Substitutions in a minibinder directed at a DUF2267 domain-containing protein

Target, a DUF2267 domain-containing protein from Chloroflexota: MGRVINTDSPAKERNQWRRTVAEALRHLMSKKELDDEAKDLAALVVIGLRGISDTIERTVEPWEKRNYYLKADRFRLEWEWSGGAAHRMEATIKADKWQELPAQLAELMPHFADIRITKLMRSPETWAGCYRVLMGK

Starting design, a 70-residue minibinder: DEEEEAIELFKRARKIAEENAKEMIEIIKENSGDGDDDDNDDLTEYIYDLFPRLEIMAYYWLEDYLRKNQ

Predicted structure:
């Protein structure tokens, strides 16, 4: 009898990141101060968006090898916002332009409207230290 | 100058939040055409909660920024 091996697909990984970002956004929007926790939460959003974006090329590569180019292009278009948002948010945070972040968060929220958060499953351990990691400290 | 910039960023964030709340509610309505009403009511309340949270967050964060950069 062999080992039970969990094989994570790009789609499964993408959904995990989507749920993490959605919960982080809800926590972040409850912050009334730009304190260390708010910065950790914002950094987690960036990390999660990059996690989403990293799954896109891994998803479409097999399709393109089989000449499914229209399918691949539709999928890239559907998800291109994730990498762009991650890039813009990271640049904003690194430039210390926090005043620009609320508008970026507002533009981001519709992409998570299909996710129901009936119970918050992520805890402070999830975002602790993410700001340090993002800033390279 | 910096005060004017902060006011405009707050107005922009508020406008985007209003538009996004409406868009999210429309998405819920589209998804609920065939679904149960109780789950959709909870999701709708969740979305309406986000709108004021974002507005309040934007206000406090911009105030904090202005205080630190004065």
């Amino acid at each position: 009898m062999g080992r039970v091996i969990n094989t994570d697909s790009p789609a499964k990984e993408r959904n995990q990141w989507r749920r993490t970002v959605a919960e982080a956004l809800r926590h972040l929007m409850s912050k009334k101060e730009l304190d260390d926790e708010a910065k950790d939460l914002a950094a987690l959003v960036v990390i999660g968006l990059r996690g989403i974006s990293d799954t896109i090329e891994r998803t479409v590569e097999p399709w393109e090898k089989r000449n499914y180019y229209l399918k691949a292009d539709r999928f890239r278009l559907e998800w291109e916002w994730s990498g762009g948002a991650a890039h813009r948010m990271e640049a904003t945070i690194k430039a210390d332009k926090w005043q620009e972040l609320p508008a970026q968060l507002a533009e981001l929220m519709p992409h998570f409207a299909d996710i129901r958060i009936t119970k918050l499953m992520r805890s402070p351990e999830t975002w602790a230290g993410c700001y340090r990691v993002l800033m390279g400290k | 100058d910096e005060e004017e910039e902060a006011i405009e960023l707050f107005k922009r964030a508020r406008k985007i939040a209003e538009e996004n709340a409406k868009e999210m509610i429309e998405i819920i309505k589209e998804n609920s055409g065939d679904g149960d009403d109780d789950d959709n009511d909870d999701l709708t309340e969740y979305i309406y909660d986000l709108f004021p949270r974002l507005e309040i967050m934007a206000y406090y964060w911009l105030e904090d920024y202005l205080r630190k950069n004065q």

The site on the target is mostly helical. It combines a nonpolar surface, including Met29, Pro102, Ala103, Leu105, Ala106 and Met109, with charged residues such as Arg26, Glu100 and Glu107. Loops contribute Lys31 to Leu34, as well as Ala113, Asp114 and Arg116. All structures and binding outcomes described here are computed, not measured.

Each mutant is built on, and compared with, the best design so far, called the current lead. The first lead is the starting design, which cannot be placed on the target with confidence.

(1) E23R, in binder helix 1, ranks about the same as the current lead. The substitution turns a negative side chain into a positive one, but neither the Glu23 nor the Arg23 design has a reliable binding mode, so there are no contacts to compare. Glu23 is retained.

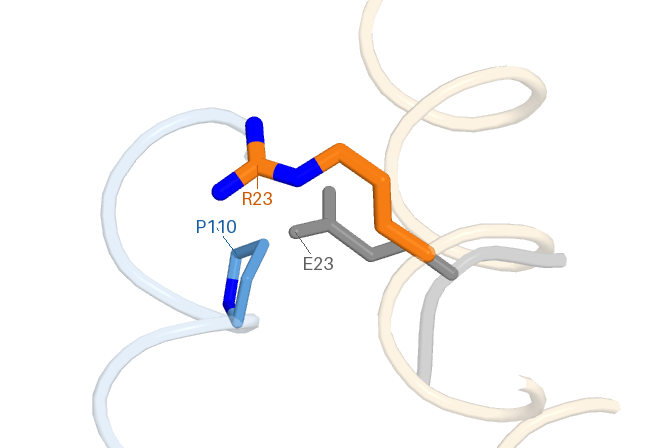
E23R beside target Pro110, with the old side chain in gray, the new one in orange and target residues in blue, as in all close-ups. Throughout, dashed lines are the polar contacts of just the one model drawn; the text counts only contacts that most of the models share.

(2) With F51Y, in binder helix 2, the modelled interface improves. The binder now takes up a defined position, with Tyr51 resting against target Met109. Tyrosine keeps an aromatic ring, which suits the flexible, nonpolar methionine, and adds a hydroxyl. That group presumably helps to settle the binder, although it has no evident hydrogen-bond partner on the target at this stage. F51Y is carried forward.

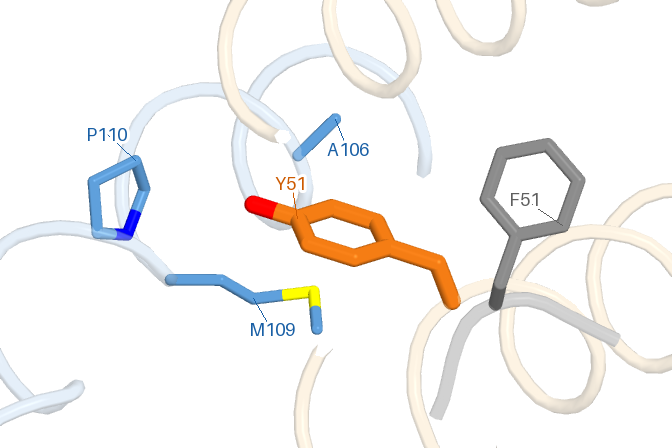
F51Y with target Ala106, Met109 and Pro110.

(3) R53Q, in helix 2, ranks far better. Binder Arg53 lies against target Met29 and hydrogen-bonds to Ser30, whereas the shorter, neutral Gln53 only grazes Arg26, Met29 and Ser30. Binder Glu5 also comes close to the like-charged target Glu100. These contacts do not explain the gain; one possibility is that removing a positive charge near target Arg26 relieves repulsion. The current lead becomes F51Y+R53Q.

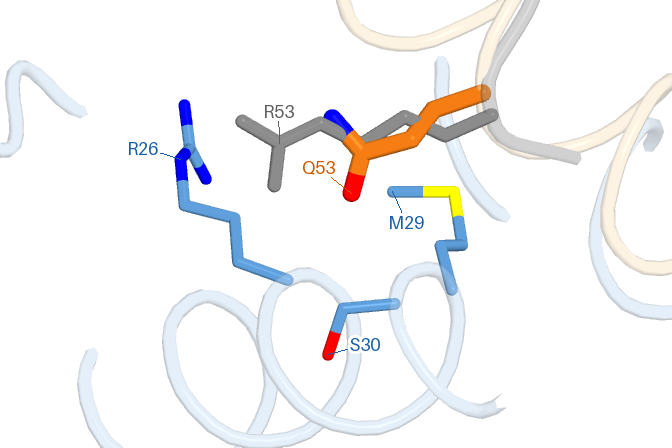
R53Q with target Arg26, Met29 and Ser30.

(4) L54I, in helix 2, is expected to reduce affinity greatly. Binder Leu54 sits in the nonpolar center of the site, among target Met29, Leu105, Ala106 and Met109. With Ile54, the binder has no dependable placement. Isoleucine is as large as leucine but branches closer to the backbone, which probably suits both this surface and the binder's helix less well. Leu54 stays.

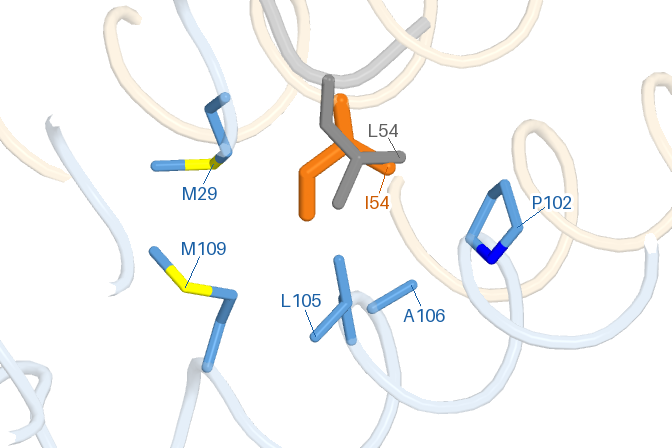
L54I with target Met29, Pro102, Leu105, Ala106 and Met109.

(5) D42E, in helix 2, ranks far worse. Binder Glu42 preserves the packing and the salt bridge that Asp42 makes with target Arg116. Elsewhere, binder Met24 gains contact with target Ala113, and binder Met57 with Leu28 and Leu105. However, binder Glu45 loses its salt bridge to target Arg26, and binder Tyr46 its packing against Met109. The extra methylene may hold Arg116 only at the cost of shifting the helix. Asp42 is kept.

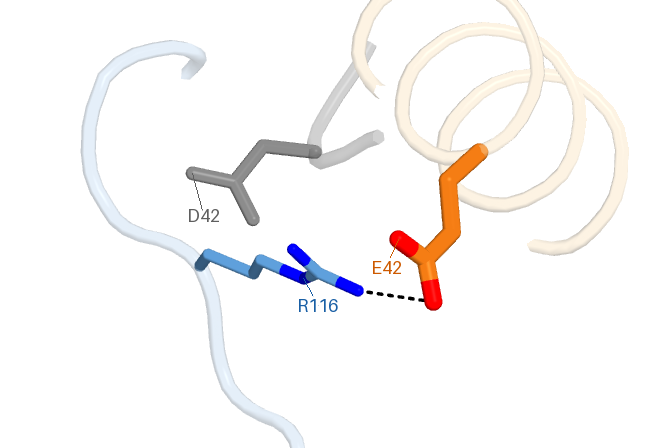
D42E with target Arg116, the old binder superimposed on the new pose.

(6) The modelled interface deteriorates sharply with A13M+Y51V, which alters both helices. In helix 1, binder Met13 touches target Pro102 and Ala103, as Ala13 does. In the current lead, Tyr51 lies against target Ala106 and Met109 and hydrogen-bonds to the Ala106 backbone, while the small Val51 merely brushes Met109. Despite some new packing elsewhere, binder Ile16 parts from target Ala103, Glu45 loses its salt bridge, and Tyr46 loses its bond to the Met109 backbone. Removal of Tyr51 is a plausible cause, but the two effects are not separated. Neither substitution is kept.

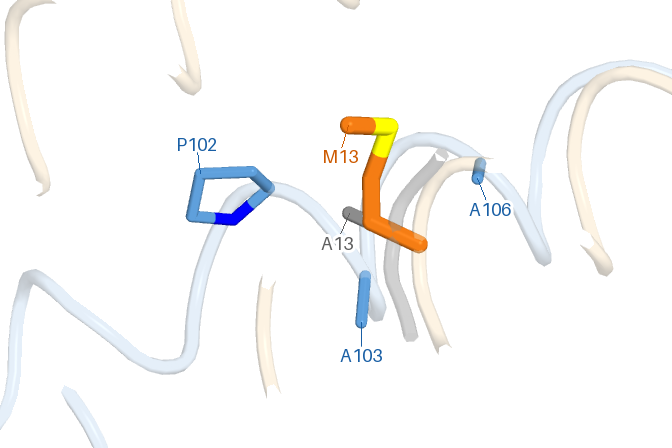
A13M with target Pro102, Ala103 and Ala106.

(7) A58M, in helix 2, ranks far worse. Both Ala58 and Met58 contact target Pro102. In the mutant, binder Asp64 gains a hydrogen bond to the target backbone at Leu34, but binder Tyr46 and Tyr51 lose theirs at Phe112 and Ala106, respectively. Alanine probably allows a close approach to the proline ring that the longer methionine disturbs. Ala58 remains.

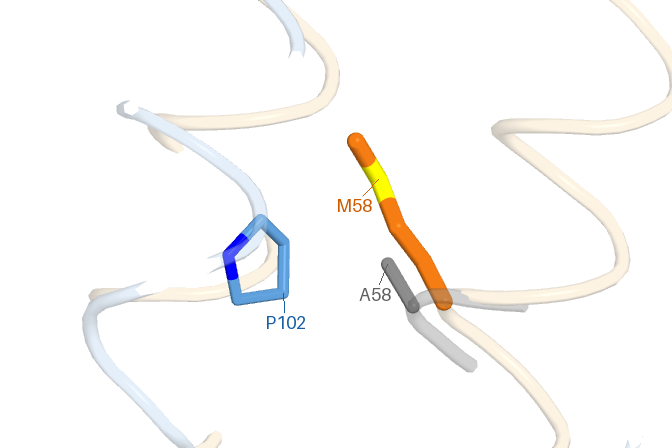
A58M with target Pro102.

(8) A large reduction in affinity is predicted for D38V+Y46D, both in helix 2. In the current lead, binder Asp38 has only glancing contact with target Arg116, whereas Tyr46 packs against target Met109 and Ala113 and hydrogen-bonds to the backbone of Met109, Phe112 and Ala113. The mutant has no well-defined binding mode. Aspartate lacks both the reach and the ring of tyrosine, making Y46D the likelier cause, though D38V may contribute. The pair is discarded.

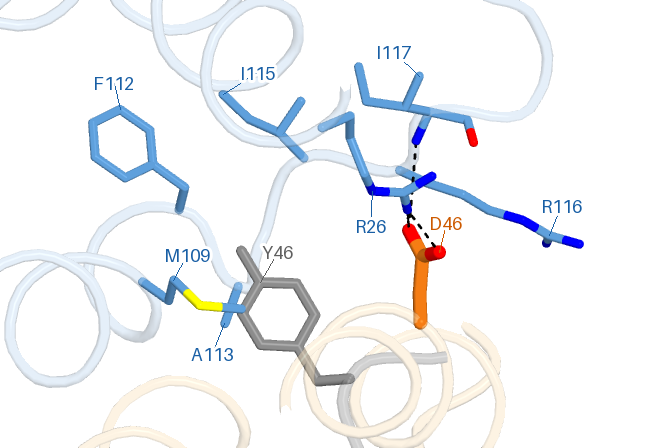
Y46D with target residues including Arg26, Met109, Phe112, Ala113 and Arg116.

(9) A58P ranks far worse. Binder Ala58 normally meets target Pro102, but with proline in its place the arrangement of the complex becomes uncertain. Proline lacks the backbone NH needed for helical hydrogen bonding and may distort helix 2 where it faces the target. Taken with A58M, this suggests that the position needs a residue that is both small and compatible with a helix. The current lead is unchanged.

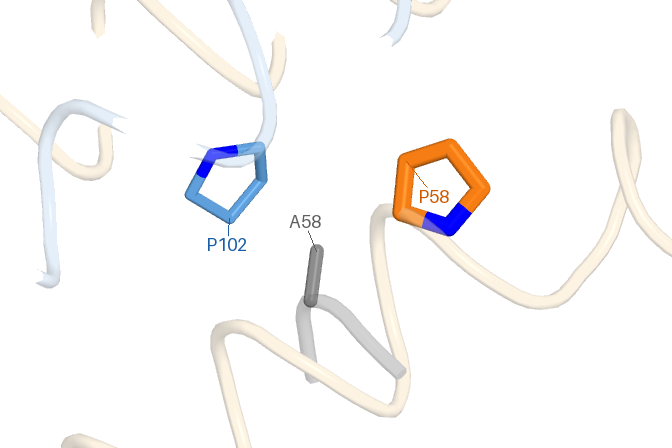
A58P with target Pro102, the mutant superimposed on the earlier design's pose.

(10) With L43R, in helix 2, the modelled interface deteriorates. Binder Leu43 only skims target Ala113, and Arg43 makes no persistent contact with the target. Binder Tyr51 meanwhile loses both its packing and its hydrogen bond at target Ala106. The effect therefore seems indirect, perhaps because the nonpolar leucine helps to support the binder's own fold. Leu43 is retained.

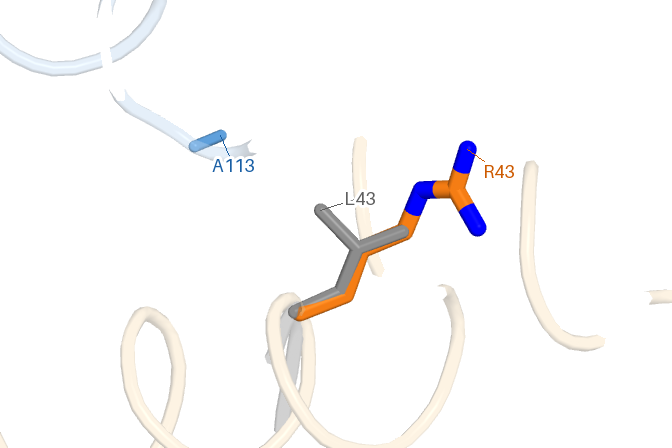
L43R with target Ala113.

(11) Y51L+Y60G, both in helix 2, ranks far worse. In the current lead, binder Tyr51 engages target Ala106 and Met109, and Tyr60 lies against target Lys32; the mutant cannot be positioned reliably. Leucine has no hydroxyl for the Ala106 backbone, while glycine removes a side chain and tends to weaken a helix. Either change could account for the result, and neither is carried forward.

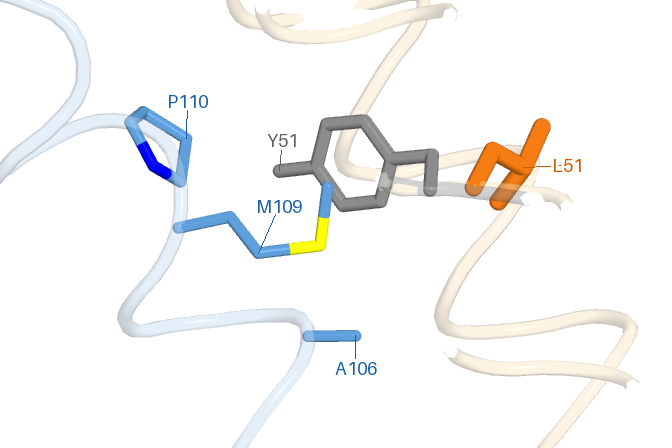
Y51L with target Ala106, Met109 and Pro110.

(12) L9F+L54Y is expected to reduce affinity substantially. In helix 1, binder Phe9 keeps the contacts of Leu9 with target Gln99 and Glu100. In helix 2, Tyr54 keeps the partners of Leu54 and adds packing and a backbone hydrogen bond at target Pro102. Binder Asp64 and Lys68 also bond to the target backbone at Leu34. Against these gains, binder Glu45 loses its salt bridge, and Tyr46 and Tyr51 lose their bonds to target Phe112 and Ala106. Added bulk at either position may displace the binder, so that new contacts come at the expense of more useful ones. Both leucines stay.

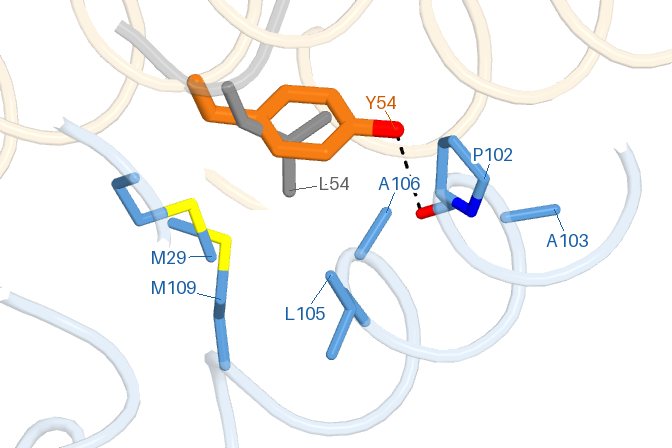
L54Y with target Met29, Pro102, Ala103, Leu105, Ala106 and Met109.

(13) Y46F, in helix 2, ranks far worse. Binder Phe46 still lies against target Met109 and Ala113, but the hydrogen bonds to the backbone of Met109, Phe112 and Ala113 disappear, as does the salt bridge from binder Glu45 to target Arg26. Because only the hydroxyl is removed, the result points to that group as an anchor, probably satisfying backbone groups left available where the target helix gives way to a loop. Tyr46 is kept.

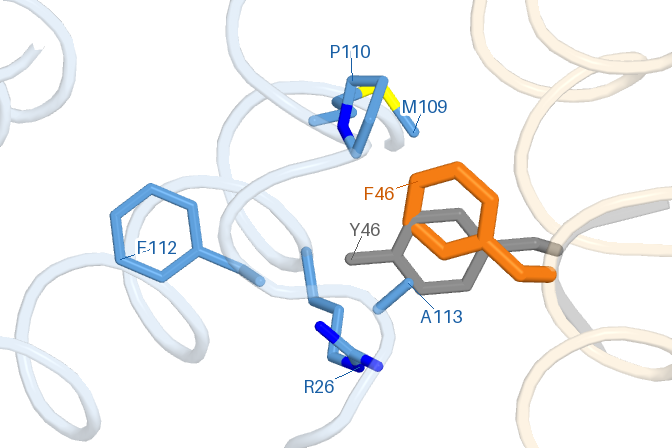
Y46F with target Arg26, Met109, Pro110, Phe112 and Ala113.

(14) The modelled interface deteriorates greatly with Y65I, near the end of helix 2. Binder Tyr65 contacts target Gln99, and Ile65 reaches Leu34 and Trp98 as well. Binder Phe10 gains contact with target Pro102, and binder Glu5 is no longer close to Glu100. These changes look favorable, so the contacts leave the outcome unexplained. Tyr65 remains.

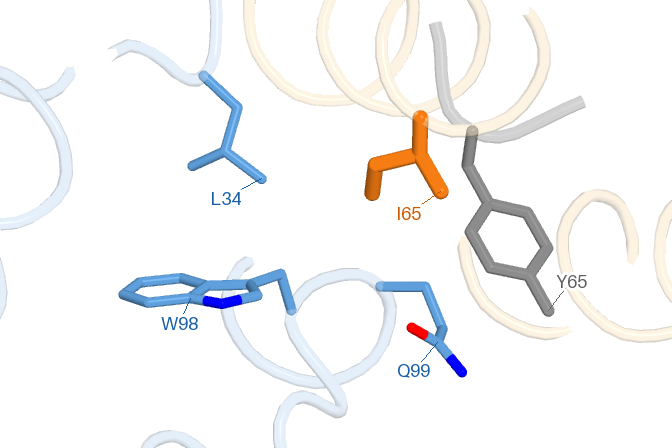
Y65I with target Leu34, Trp98 and Gln99.

(15) L54V ranks far worse. Binder Leu54 spans target Met29, Leu105, Ala106 and Met109, whereas the Val54 mutant yields no trustworthy complex. Valine is shorter than leucine and, like isoleucine, branches at the beta carbon. The two results suggest that hydrophobicity alone is insufficient here and that the shape of leucine matters. The substitution is dropped.

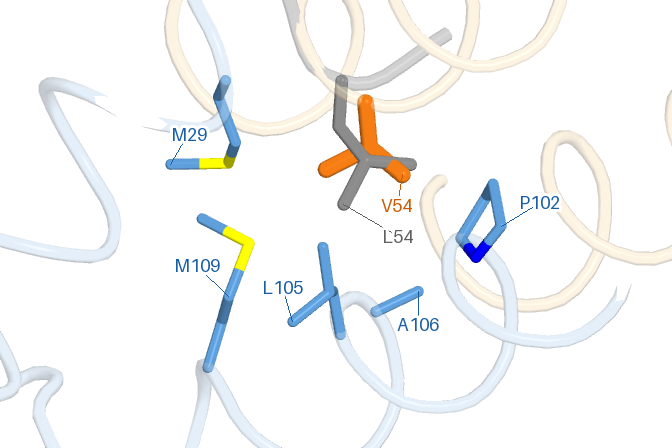
L54V with target Met29, Pro102, Leu105, Ala106 and Met109.

(16) I16L+L50Y is expected to reduce affinity sharply. In helix 1, binder Ile16 contacts target Ala103, Ala106 and Glu107, but Leu16 has no stable partner on the target. In helix 2, Tyr50 retains the packing of Leu50 against target Arg26 and Met29 and adds a hydrogen bond to Arg26. Binder Phe10 and Tyr46 gain some packing, while Tyr51 loses its packing against target Ala106. Poorer coverage around Ala106 may outweigh the additions, although neither substitution is tested alone. The current lead stands.

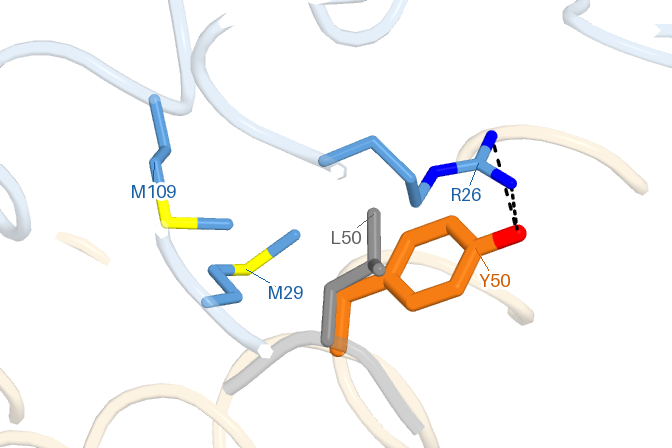
L50Y with target Arg26, Met29 and Met109.

(17) With L9Q+D64Q, the modelled interface improves. In helix 1, binder Gln9 lies against target Gln99 and Glu100 as Leu9 does, and its amide may suit these polar neighbors better. In helix 2, Asp64 has no lasting contact with the target, whereas the longer, neutral Gln64 packs against target Leu34 and hydrogen-bonds to its backbone. A bond to Leu34 also appears in mutants that rank far worse, so it does not ensure a gain, and neither substitution can be credited separately. Both enter the current lead.

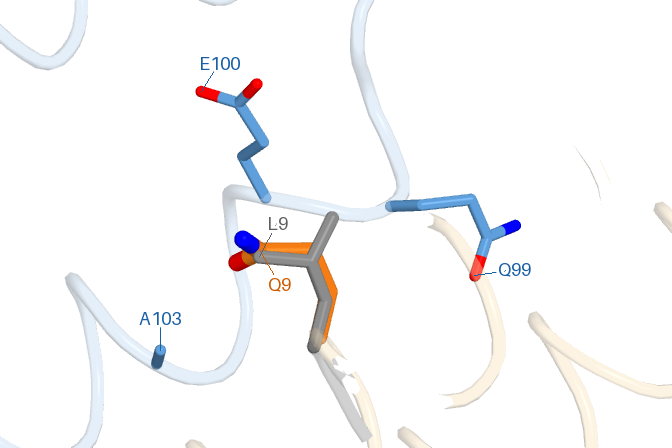
L9Q with target Gln99, Glu100 and Ala103.

(18) K15S, in helix 1, leaves the ranking essentially unchanged. Neither Lys15 nor Ser15 of the binder makes sustained contact with the target, which is probably why losing length and positive charge matters little. Lys15 is retained.

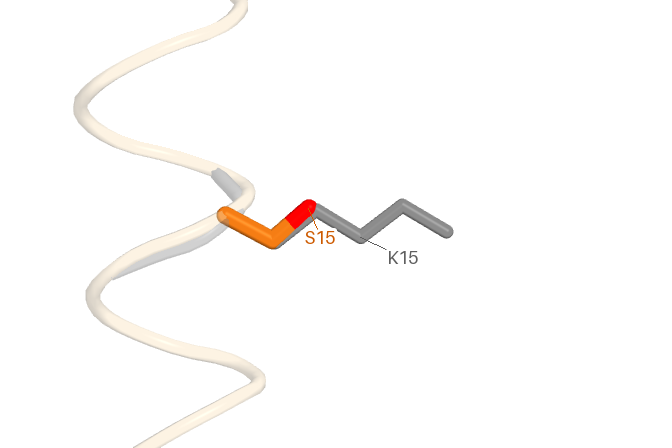
K15S, with no target residue close enough to be drawn.

The best design overall is mutant 17, which carries L9Q+F51Y+R53Q+D64Q. It ranks far better than the starting design, and its interface is predicted with confidence.

Final design: DEEEEAIEQFKRARKIAEENAKEMIEIIKENSGDGDDDDNDDLTEYIYDLYPQLEIMAYYWLEQYLRKNQ

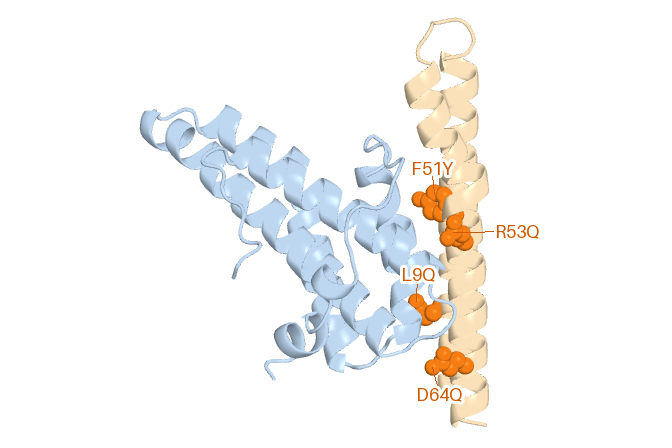
The final complex, with the target in pale blue, the binder in pale orange and the side chains that differ from the start as orange spheres.

Against this target, the predictions favor a closely fitted nonpolar center flanked by hydrogen bonds to the target backbone. Binder helix 2 carries most of the interface. Position 54 favors leucine against target Met29, Leu105 and Ala106, and position 58 favors a small alanine against Pro102. Tyrosine is preferred to phenylalanine at both 46 and 51, where the rings meet target Met109 and the hydroxyls can reach the backbone. Binder Leu50, Met57, Tyr60, Trp61 and Tyr65 extend the packing, though only Tyr65 among them is tested alone. From helix 1, Ala13 and Ile16 cover the surface around target Ala103.

At the rim, the favored design pairs binder Asp42 with target Arg116, Glu45 with Arg26, and Arg12 with Glu107. Neutral glutamine is strongly preferred to arginine at binder position 53, and glutamines at 9 and 64 are favored as a pair. The predictions argue against beta-branched residues at 54, a long side chain or proline at 58, loss of the hydroxyl at 46 or 51, a longer acid at 42, arginine at 43 and isoleucine at 65. They also caution against added bulk that gains local contacts while disturbing the backbone hydrogen bonds made by Tyr46 and Tyr51.